Scientist: A phenylalanine on a strand stands out among the helices and loops of this site on our target, a tail protein.

The target sequence is MSQAKARIAIETKLAAWAKARNPVLPAFFGIQKADVTKPVYIHGYLLPASARTECLQGDEITYLGLYQVTISCDPSQSISVAESIISEIQSVFPVDSDLGDPLFNGSITDAVEQGPTIVDNSRYNVPVTIPYRGVVST

The starting minibinder is SYTEDDFKNESDLRAALDEARELYKQGNYEEAEEIVYAAEDFIIESPNPLAYADIAEEFYELADEIEEAQN

Predicted starting complex, target first:
């Protein structure tokens, strides 16, 4: 349950931010197929292999995980476009910020991190990782 | 094909999930994915996305099954 709530909370914030950009930033999530004809887009997804559970005796379960956003740019785009997007994502998800509903009790645990740029299919792709936690009472 | 405008509430999402599950069982993965995409988009664009967390989890699980079935 908390993984679904974390995914919804993060994707809702990403979608709202992306729609508010001028021009609008195309955003795709999970298994959605990105429209590779767009000069710039993001593709976000929860990293299931990174999730881990810490369980205290009986009364709370803490879930730790990573959400990845891949910024994909065609070669016509300056690297400054990706750098601006990274900076904006860092502002959407500040360290220790609340991810939403108090009953979900999710938060951002560390700084949003930029990973190494990967060139693939004549595009450059910059992965960005959003570390989060969620706590659920039993 | 489905769009997020085809949904108004959780009852619509439940019906769509049932249809997408049936399409998955039939091997109609592309059609099942279209339903899943539209439902997920409706949820994250709704005024209260976390209210749909339980059914969203079922859609996420189905999406994983569809992806695995396609390789």
């Amino acid at each position: 349950m908390s993984q679904a709530k974390a995914r919804i909370a993060i994707e809702t914030k990403l979608a709202a931010w992306a729609k508010a950009r001028n021009p609008v930033l195309p955003a795709f999530f999970g298994i959605q197929k990105a429209d590779v004809t767009k000069p710039v887009y993001i593709h976000g997804y929860l990293l299931p292999a990174s999730a881990r559970t810490e369980c205290l005796q009986g009364d709370e379960i803490t879930y730790l995980g990573l959400y990845q956003v891949t910024i994909s740019c065609d070669p016509s785009q300056s690297i400054s476009v990706a750098e601006s997007i990274i900076s904006e994502i860092q502002s959407v998800f500040p360290v220790d910020s609340d991810l939403g509903d108090p009953l979900f009790n999710g938060s951002i645990t560390d700084a949003v991190e930029q990973g190494p740029t990967i060139v693939d299919n004549s595009r450059y792709n910059v992965p960005v990782t959003i570390p989060y936690r969620g706590v659920v009472s039993t | 094909s489905y769009t997020e405008d085809d949904f108004k509430n959780e009852s619509d999402l439940r019906a769509a999930l049932d249809e997408a599950r049936e399409l998955y069982k039939q091997g109609n993965y592309e059609e099942a994915e279209e339903i899943v995409y539209a439902a997920e988009d409706f949820i994250i664009e709704s005024p209260n996305p976390l209210a749909y967390a339980d059914i969203a989890e079922e859609f996420y699980e189905l999406a994983d099954e569809i992806e695995e079935a396609q390789n």

How do they meet?

Colleague: The binder's second helix lies against that phenylalanine, F29, and the target loop from I31 to K33. Its third helix covers the target helix bearing A4, R7 and I8. All structures and binding effects here are model predictions, not experimental findings.

Scientist: Rank Y60H against the starting design: which binds more strongly?

Colleague: The starting design, by a wide predicted margin. Y60, on the binder's third helix, rests against target A4, R7 and I8. With histidine there is no reliable pose, perhaps because the smaller, more polar ring covers that patch poorly.

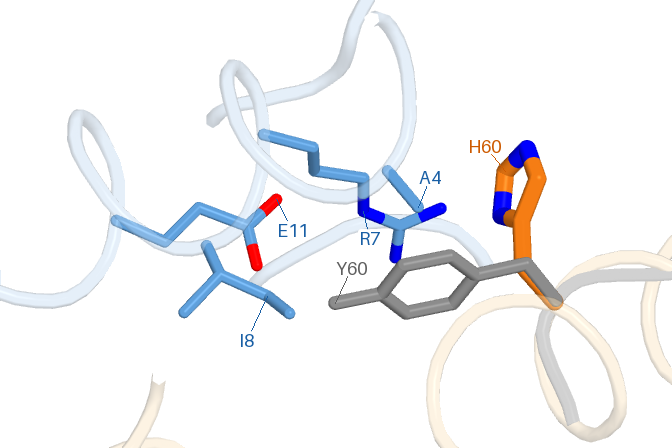
Y60H is overlaid on the earlier pose, with the old side chain gray, the new one orange, and target A4, R7, I8 and E11 blue. Here and below, any dashes link polar atoms that lie close in one sampled model; some don't hold up in repeat predictions, and the text doesn't count them.

Scientist: Would E57I hurt the binder's grip?

Colleague: Yes, it is predicted to weaken binding greatly. E57, also on the third helix, lies against target M1 and A4. Those nonpolar neighbours might seem to suit isoleucine, yet the variant cannot be placed with confidence.

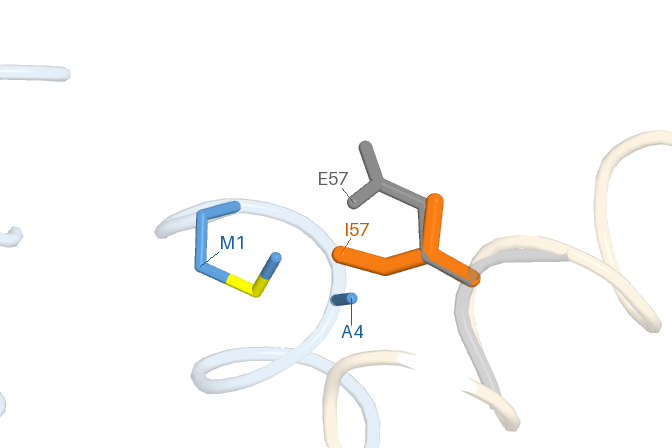
E57I is overlaid on the earlier pose beside target M1 and A4.

Scientist: Is binding better after E40D, or not?

Colleague: It's predicted to be much worse. E40, on the second helix, only grazes target R7 and Q32. Aspartate keeps the charge with less reach, and the pose becomes uncertain. Such light contacts don't explain so large a loss.

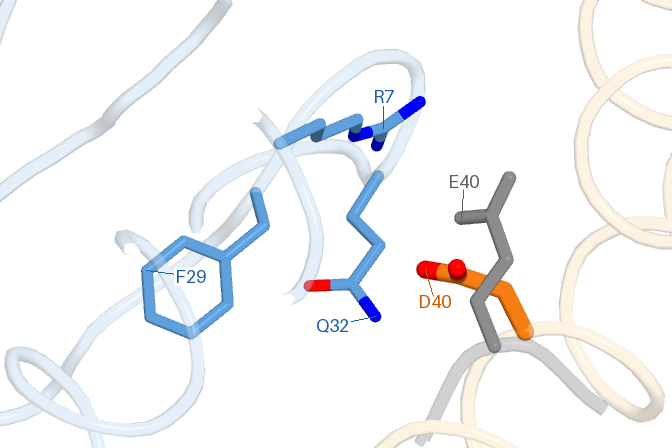
E40D is shown with target R7, F29 and Q32.

Scientist: Which binds more strongly, E57R or the running best?

Colleague: The running best, still the starting design, is computed to be far stronger. The swap puts a longer, positive side chain where glutamate meets target M1 and A4, and no dependable binding arrangement emerges.

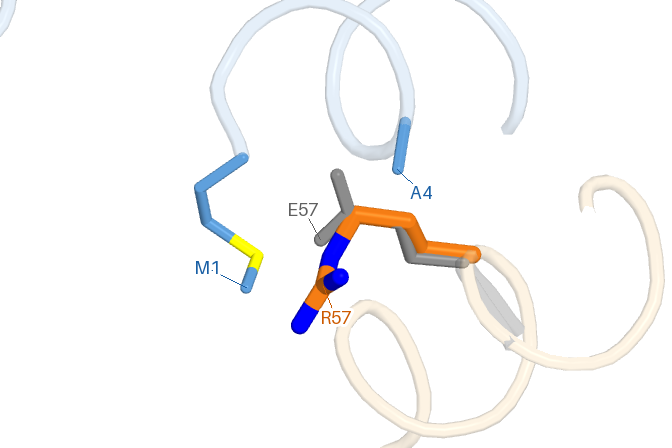
E57R is laid onto the earlier pose near target M1 and A4.

Scientist: Would E33L loosen the binder's hold?

Colleague: Yes, severely, in the prediction. Binder E33, on the second helix, forms a salt bridge with target K33. Leucine cannot pair with that charge, which may be why the variant lacks a convincing pose.

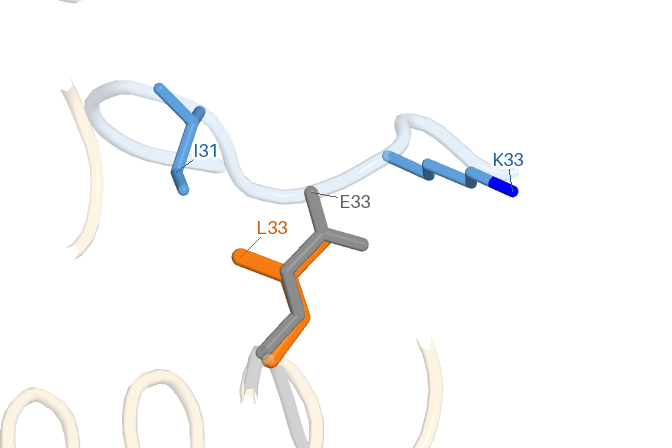
E33L is shown with target I31 and K33.

Scientist: Does binding improve with L50E/E57M/Y60D/A63I?

Colleague: No, predicted binding is far worse, and the placement is unreliable. Along the third helix, L50 normally touches target K5, I8 and D101, A63 meets target I31, and E57 and Y60 share target A4. Putting two acids near nonpolar target I8 could be costly, but no single swap can be blamed.

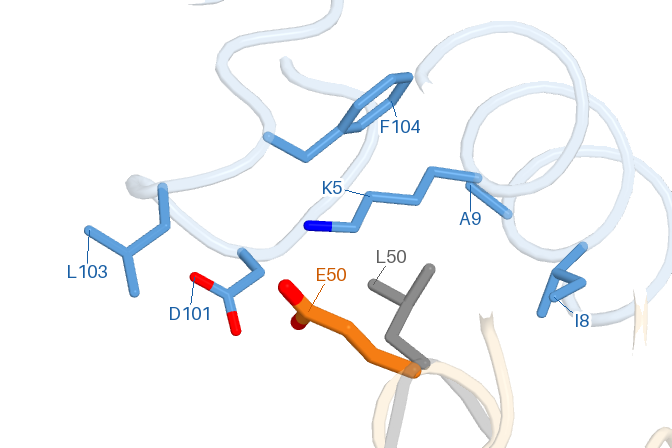
L50E is overlaid on the earlier pose among target K5, I8, D101 and F104.

Scientist: How does E40K/I44F/E57I/E67M rank against the running best?

Colleague: Far below it in modelled binding, with no trustworthy pose. Lysine brings positive charge near target R7, phenylalanine adds bulk where second-helix I44 meets target F29, and methionine replaces third-helix E67 beside target I31. E57I already does badly alone, so the other swaps are hard to judge.

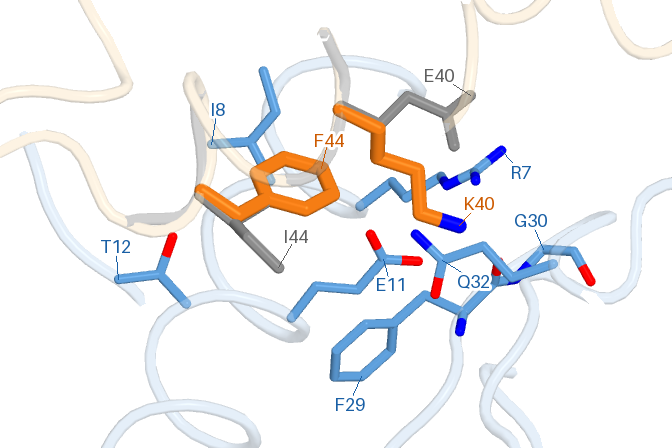
I44F and E40K are overlaid on the earlier pose near target R7, E11, F29 and Q32.

Scientist: Would D41M hurt the grip?

Colleague: No, it is predicted to improve it. On the second helix, D41 hydrogen-bonds to target Q32, whereas M41 lies against target F29. Binder E33 also gains contact with target I31. A flexible, nonpolar side chain on an aromatic ring plausibly offers more than a hydrogen bond that competes with water. This variant becomes the running best.

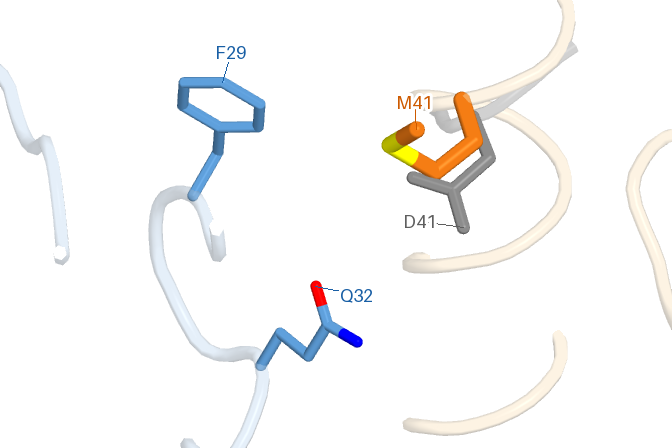
D41M is shown with target F29 and Q32.

Scientist: On that background, is binding better after E57H?

Colleague: No, it's computed to be much worse. In the running best, E57 touches target M1 and A4 and hydrogen-bonds to the M1 backbone. Histidine may be unable to reproduce that geometry, though its pose is too uncertain to tell.

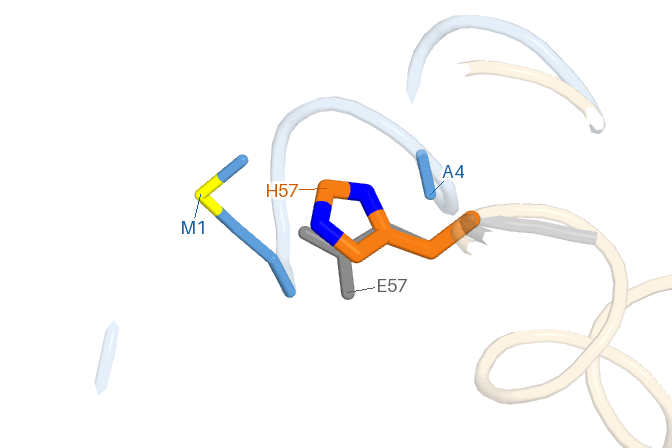
E57H is overlaid on the earlier pose beside target M1 and A4.

Scientist: With M41 in place, which is stronger, E40D or the running best?

Colleague: The running best, by a large predicted margin. Binder E40 now makes a salt bridge with target R7, while the aspartate variant again has no reliable placement. Since both residues are acidic, reach seems to matter as well as charge.

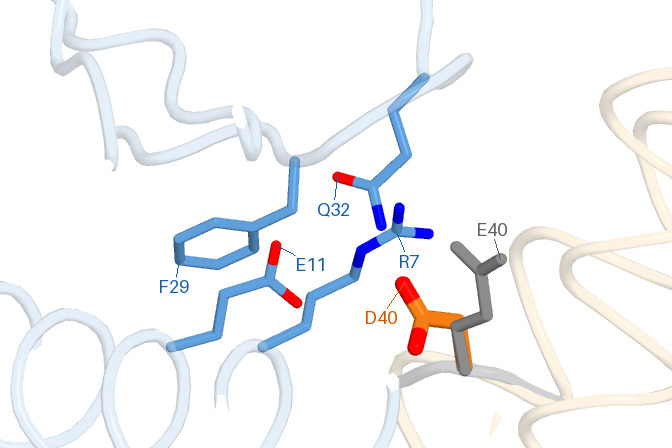
E40D is shown with target R7, E11, F29 and Q32.

Scientist: Would S11A/Y24F/V36I/N48K weaken binding?

Colleague: No, binding is expected to improve, and all four swaps carry forward. Binder positions 11 and 24, in the first helix, and 48, in a loop, make no lasting target contact before or after. On the second helix, V36 rests on target I31, which I36 only brushes. The contacts don't explain the gain. The binder's own fold might benefit, but no swap earns individual credit.

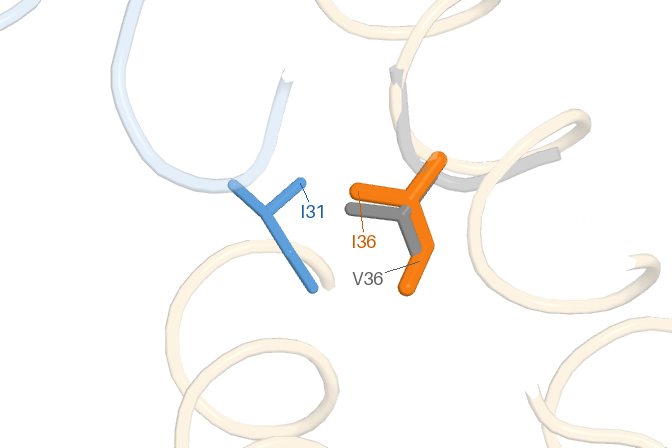
V36I is shown beside target I31.

Scientist: Is P49T/A53Y/D54W/E57L an improvement, or not?

Colleague: It's far worse in predicted binding. In the running best's third helix, P49 skims target I8 and T12, A53 sits against target K5, and D54 grazes target M1. The variant has no clear pose. Its large rings may crowd the target helix, and leucine cannot make E57's side-chain hydrogen bond, but these effects can't be separated.

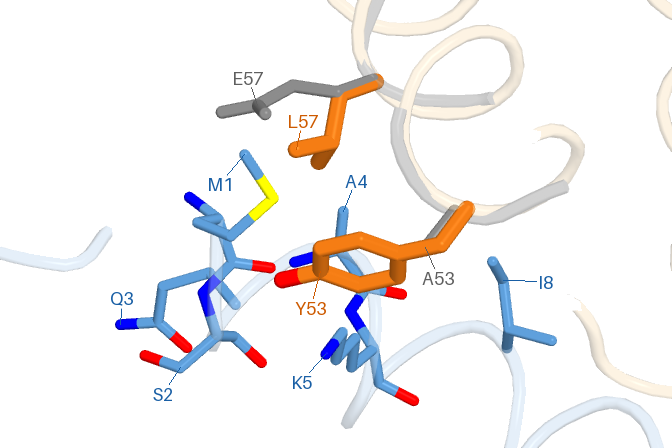
A53Y and E57L are overlaid on the earlier pose near target M1, A4, K5 and I8.

Scientist: Rank Y60E against the running best.

Colleague: The running best is predicted to bind far more strongly. E60 gains a salt bridge with target R7 but gives up tyrosine's packing against target A4, R7 and I8. Binder A56 loses touch with target I8 too. The charge pair apparently cannot make up for uncovering that nonpolar surface.

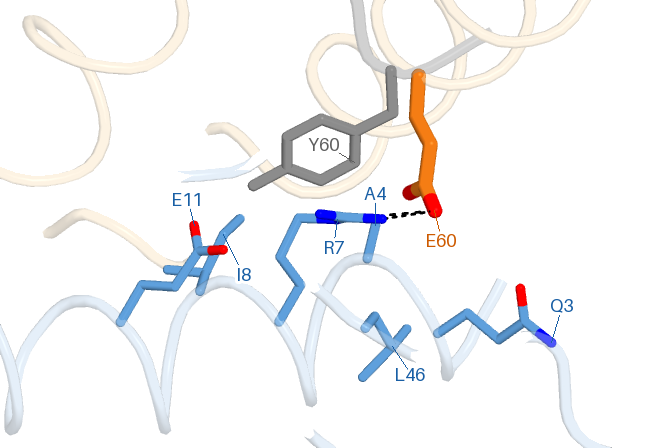
Y60E is shown with target A4, R7, I8 and E11.

Scientist: Would L50N/E57K/Y60A/I66V cost the binder its grip?

Colleague: The modelled grip is much weaker, and the pose is unresolved. The swaps strip nonpolar bulk from L50 and Y60 around target I8, reverse E57's charge near target M1, and shorten third-helix I66 against target I31. Lost packing is a plausible cause, though none of these swaps is isolated.

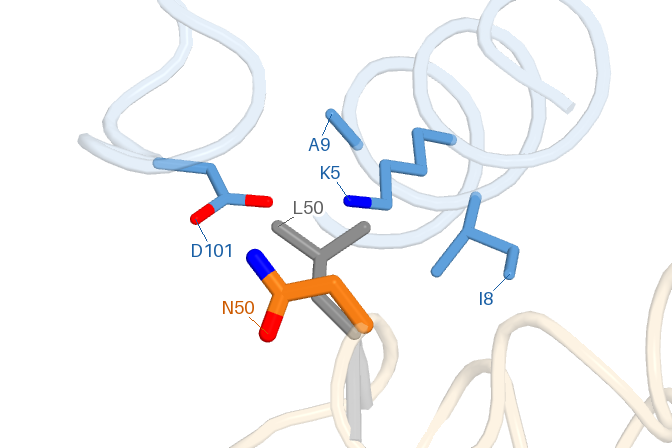
L50N is overlaid on the earlier pose with target K5, I8, A9 and D101.

Scientist: Is binding better after I66L?

Colleague: Better, yes, according to the prediction, and the swap is kept. Leucine touches target I31 as isoleucine does, while at the other end of the third helix binder L50 gains contact with target F104. Moving the side chain's branch point may let the helix settle a little differently.

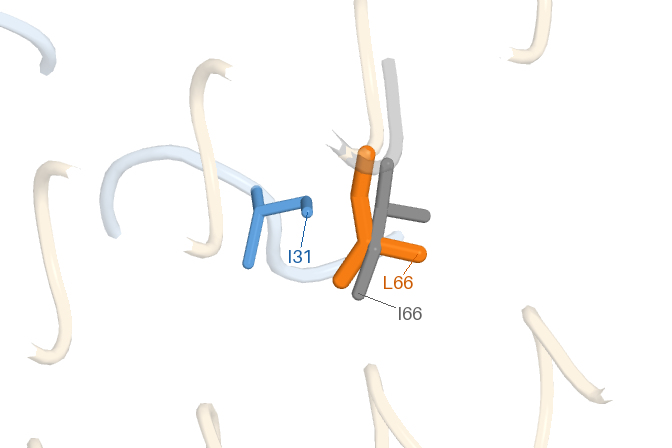
I66L is shown beside target I31.

Scientist: Which binds more strongly, Y60R or the running best?

Colleague: The predictions heavily favor the running best. Tyrosine covers target A4, R7 and I8, whereas arginine yields no credible pose. Repulsion from target R7 could contribute, but histidine and glutamate also fare badly here, so losing the tyrosine ring is the likelier shared cause.

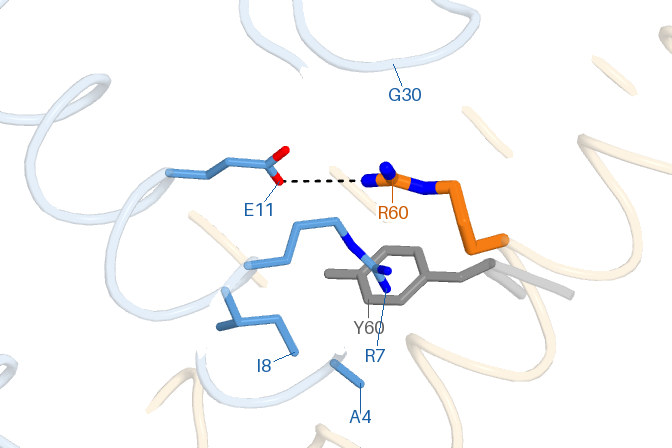
Y60R is shown with target A4, R7, I8 and E11.

Scientist: Which design comes out best overall?

Colleague: The one carrying S11A/Y24F/V36I/D41M/N48K/I66L. It is predicted to bind far better than the start, with a confidently modelled interface.

Its sequence is SYTEDDFKNEADLRAALDEARELFKQGNYEEAEEIIYAAEMFIIESPKPLAYADIAEEFYELADELEEAQN

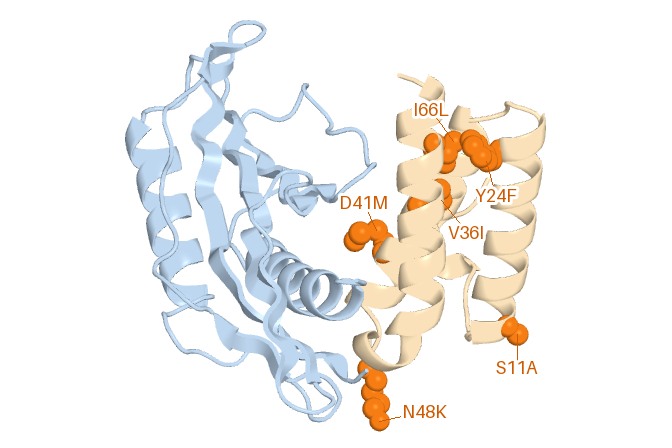
The final complex shows the target in pale blue and the binder in pale orange, with side chains that differ from the start as orange spheres.

Scientist: What does this target want from a binder?

Colleague: The predictions favor nonpolar cover over three patches. Target F29 takes binder M41 and I44, with methionine preferred to aspartate at 41. Target I8 and its neighbours take L50, A56 and especially the tyrosine at 60. Target I31 takes A63 and L66, with leucine preferred to isoleucine at 66.

Around those patches, the favored design pairs binder E33 with target K33, E40 with target R7, and E45 with target K19, although no swap probes E45. It also keeps E57, which in the final complex rests on target A4 and hydrogen-bonds to target S2.

The predictions argue against shortening E40, making E33 nonpolar, or trading away E57 or Y60, even when a new salt bridge is on offer. Polar residues at binder position 50 and large rings at 44, 53 or 54 also deserve caution, though that evidence comes only from combined swaps.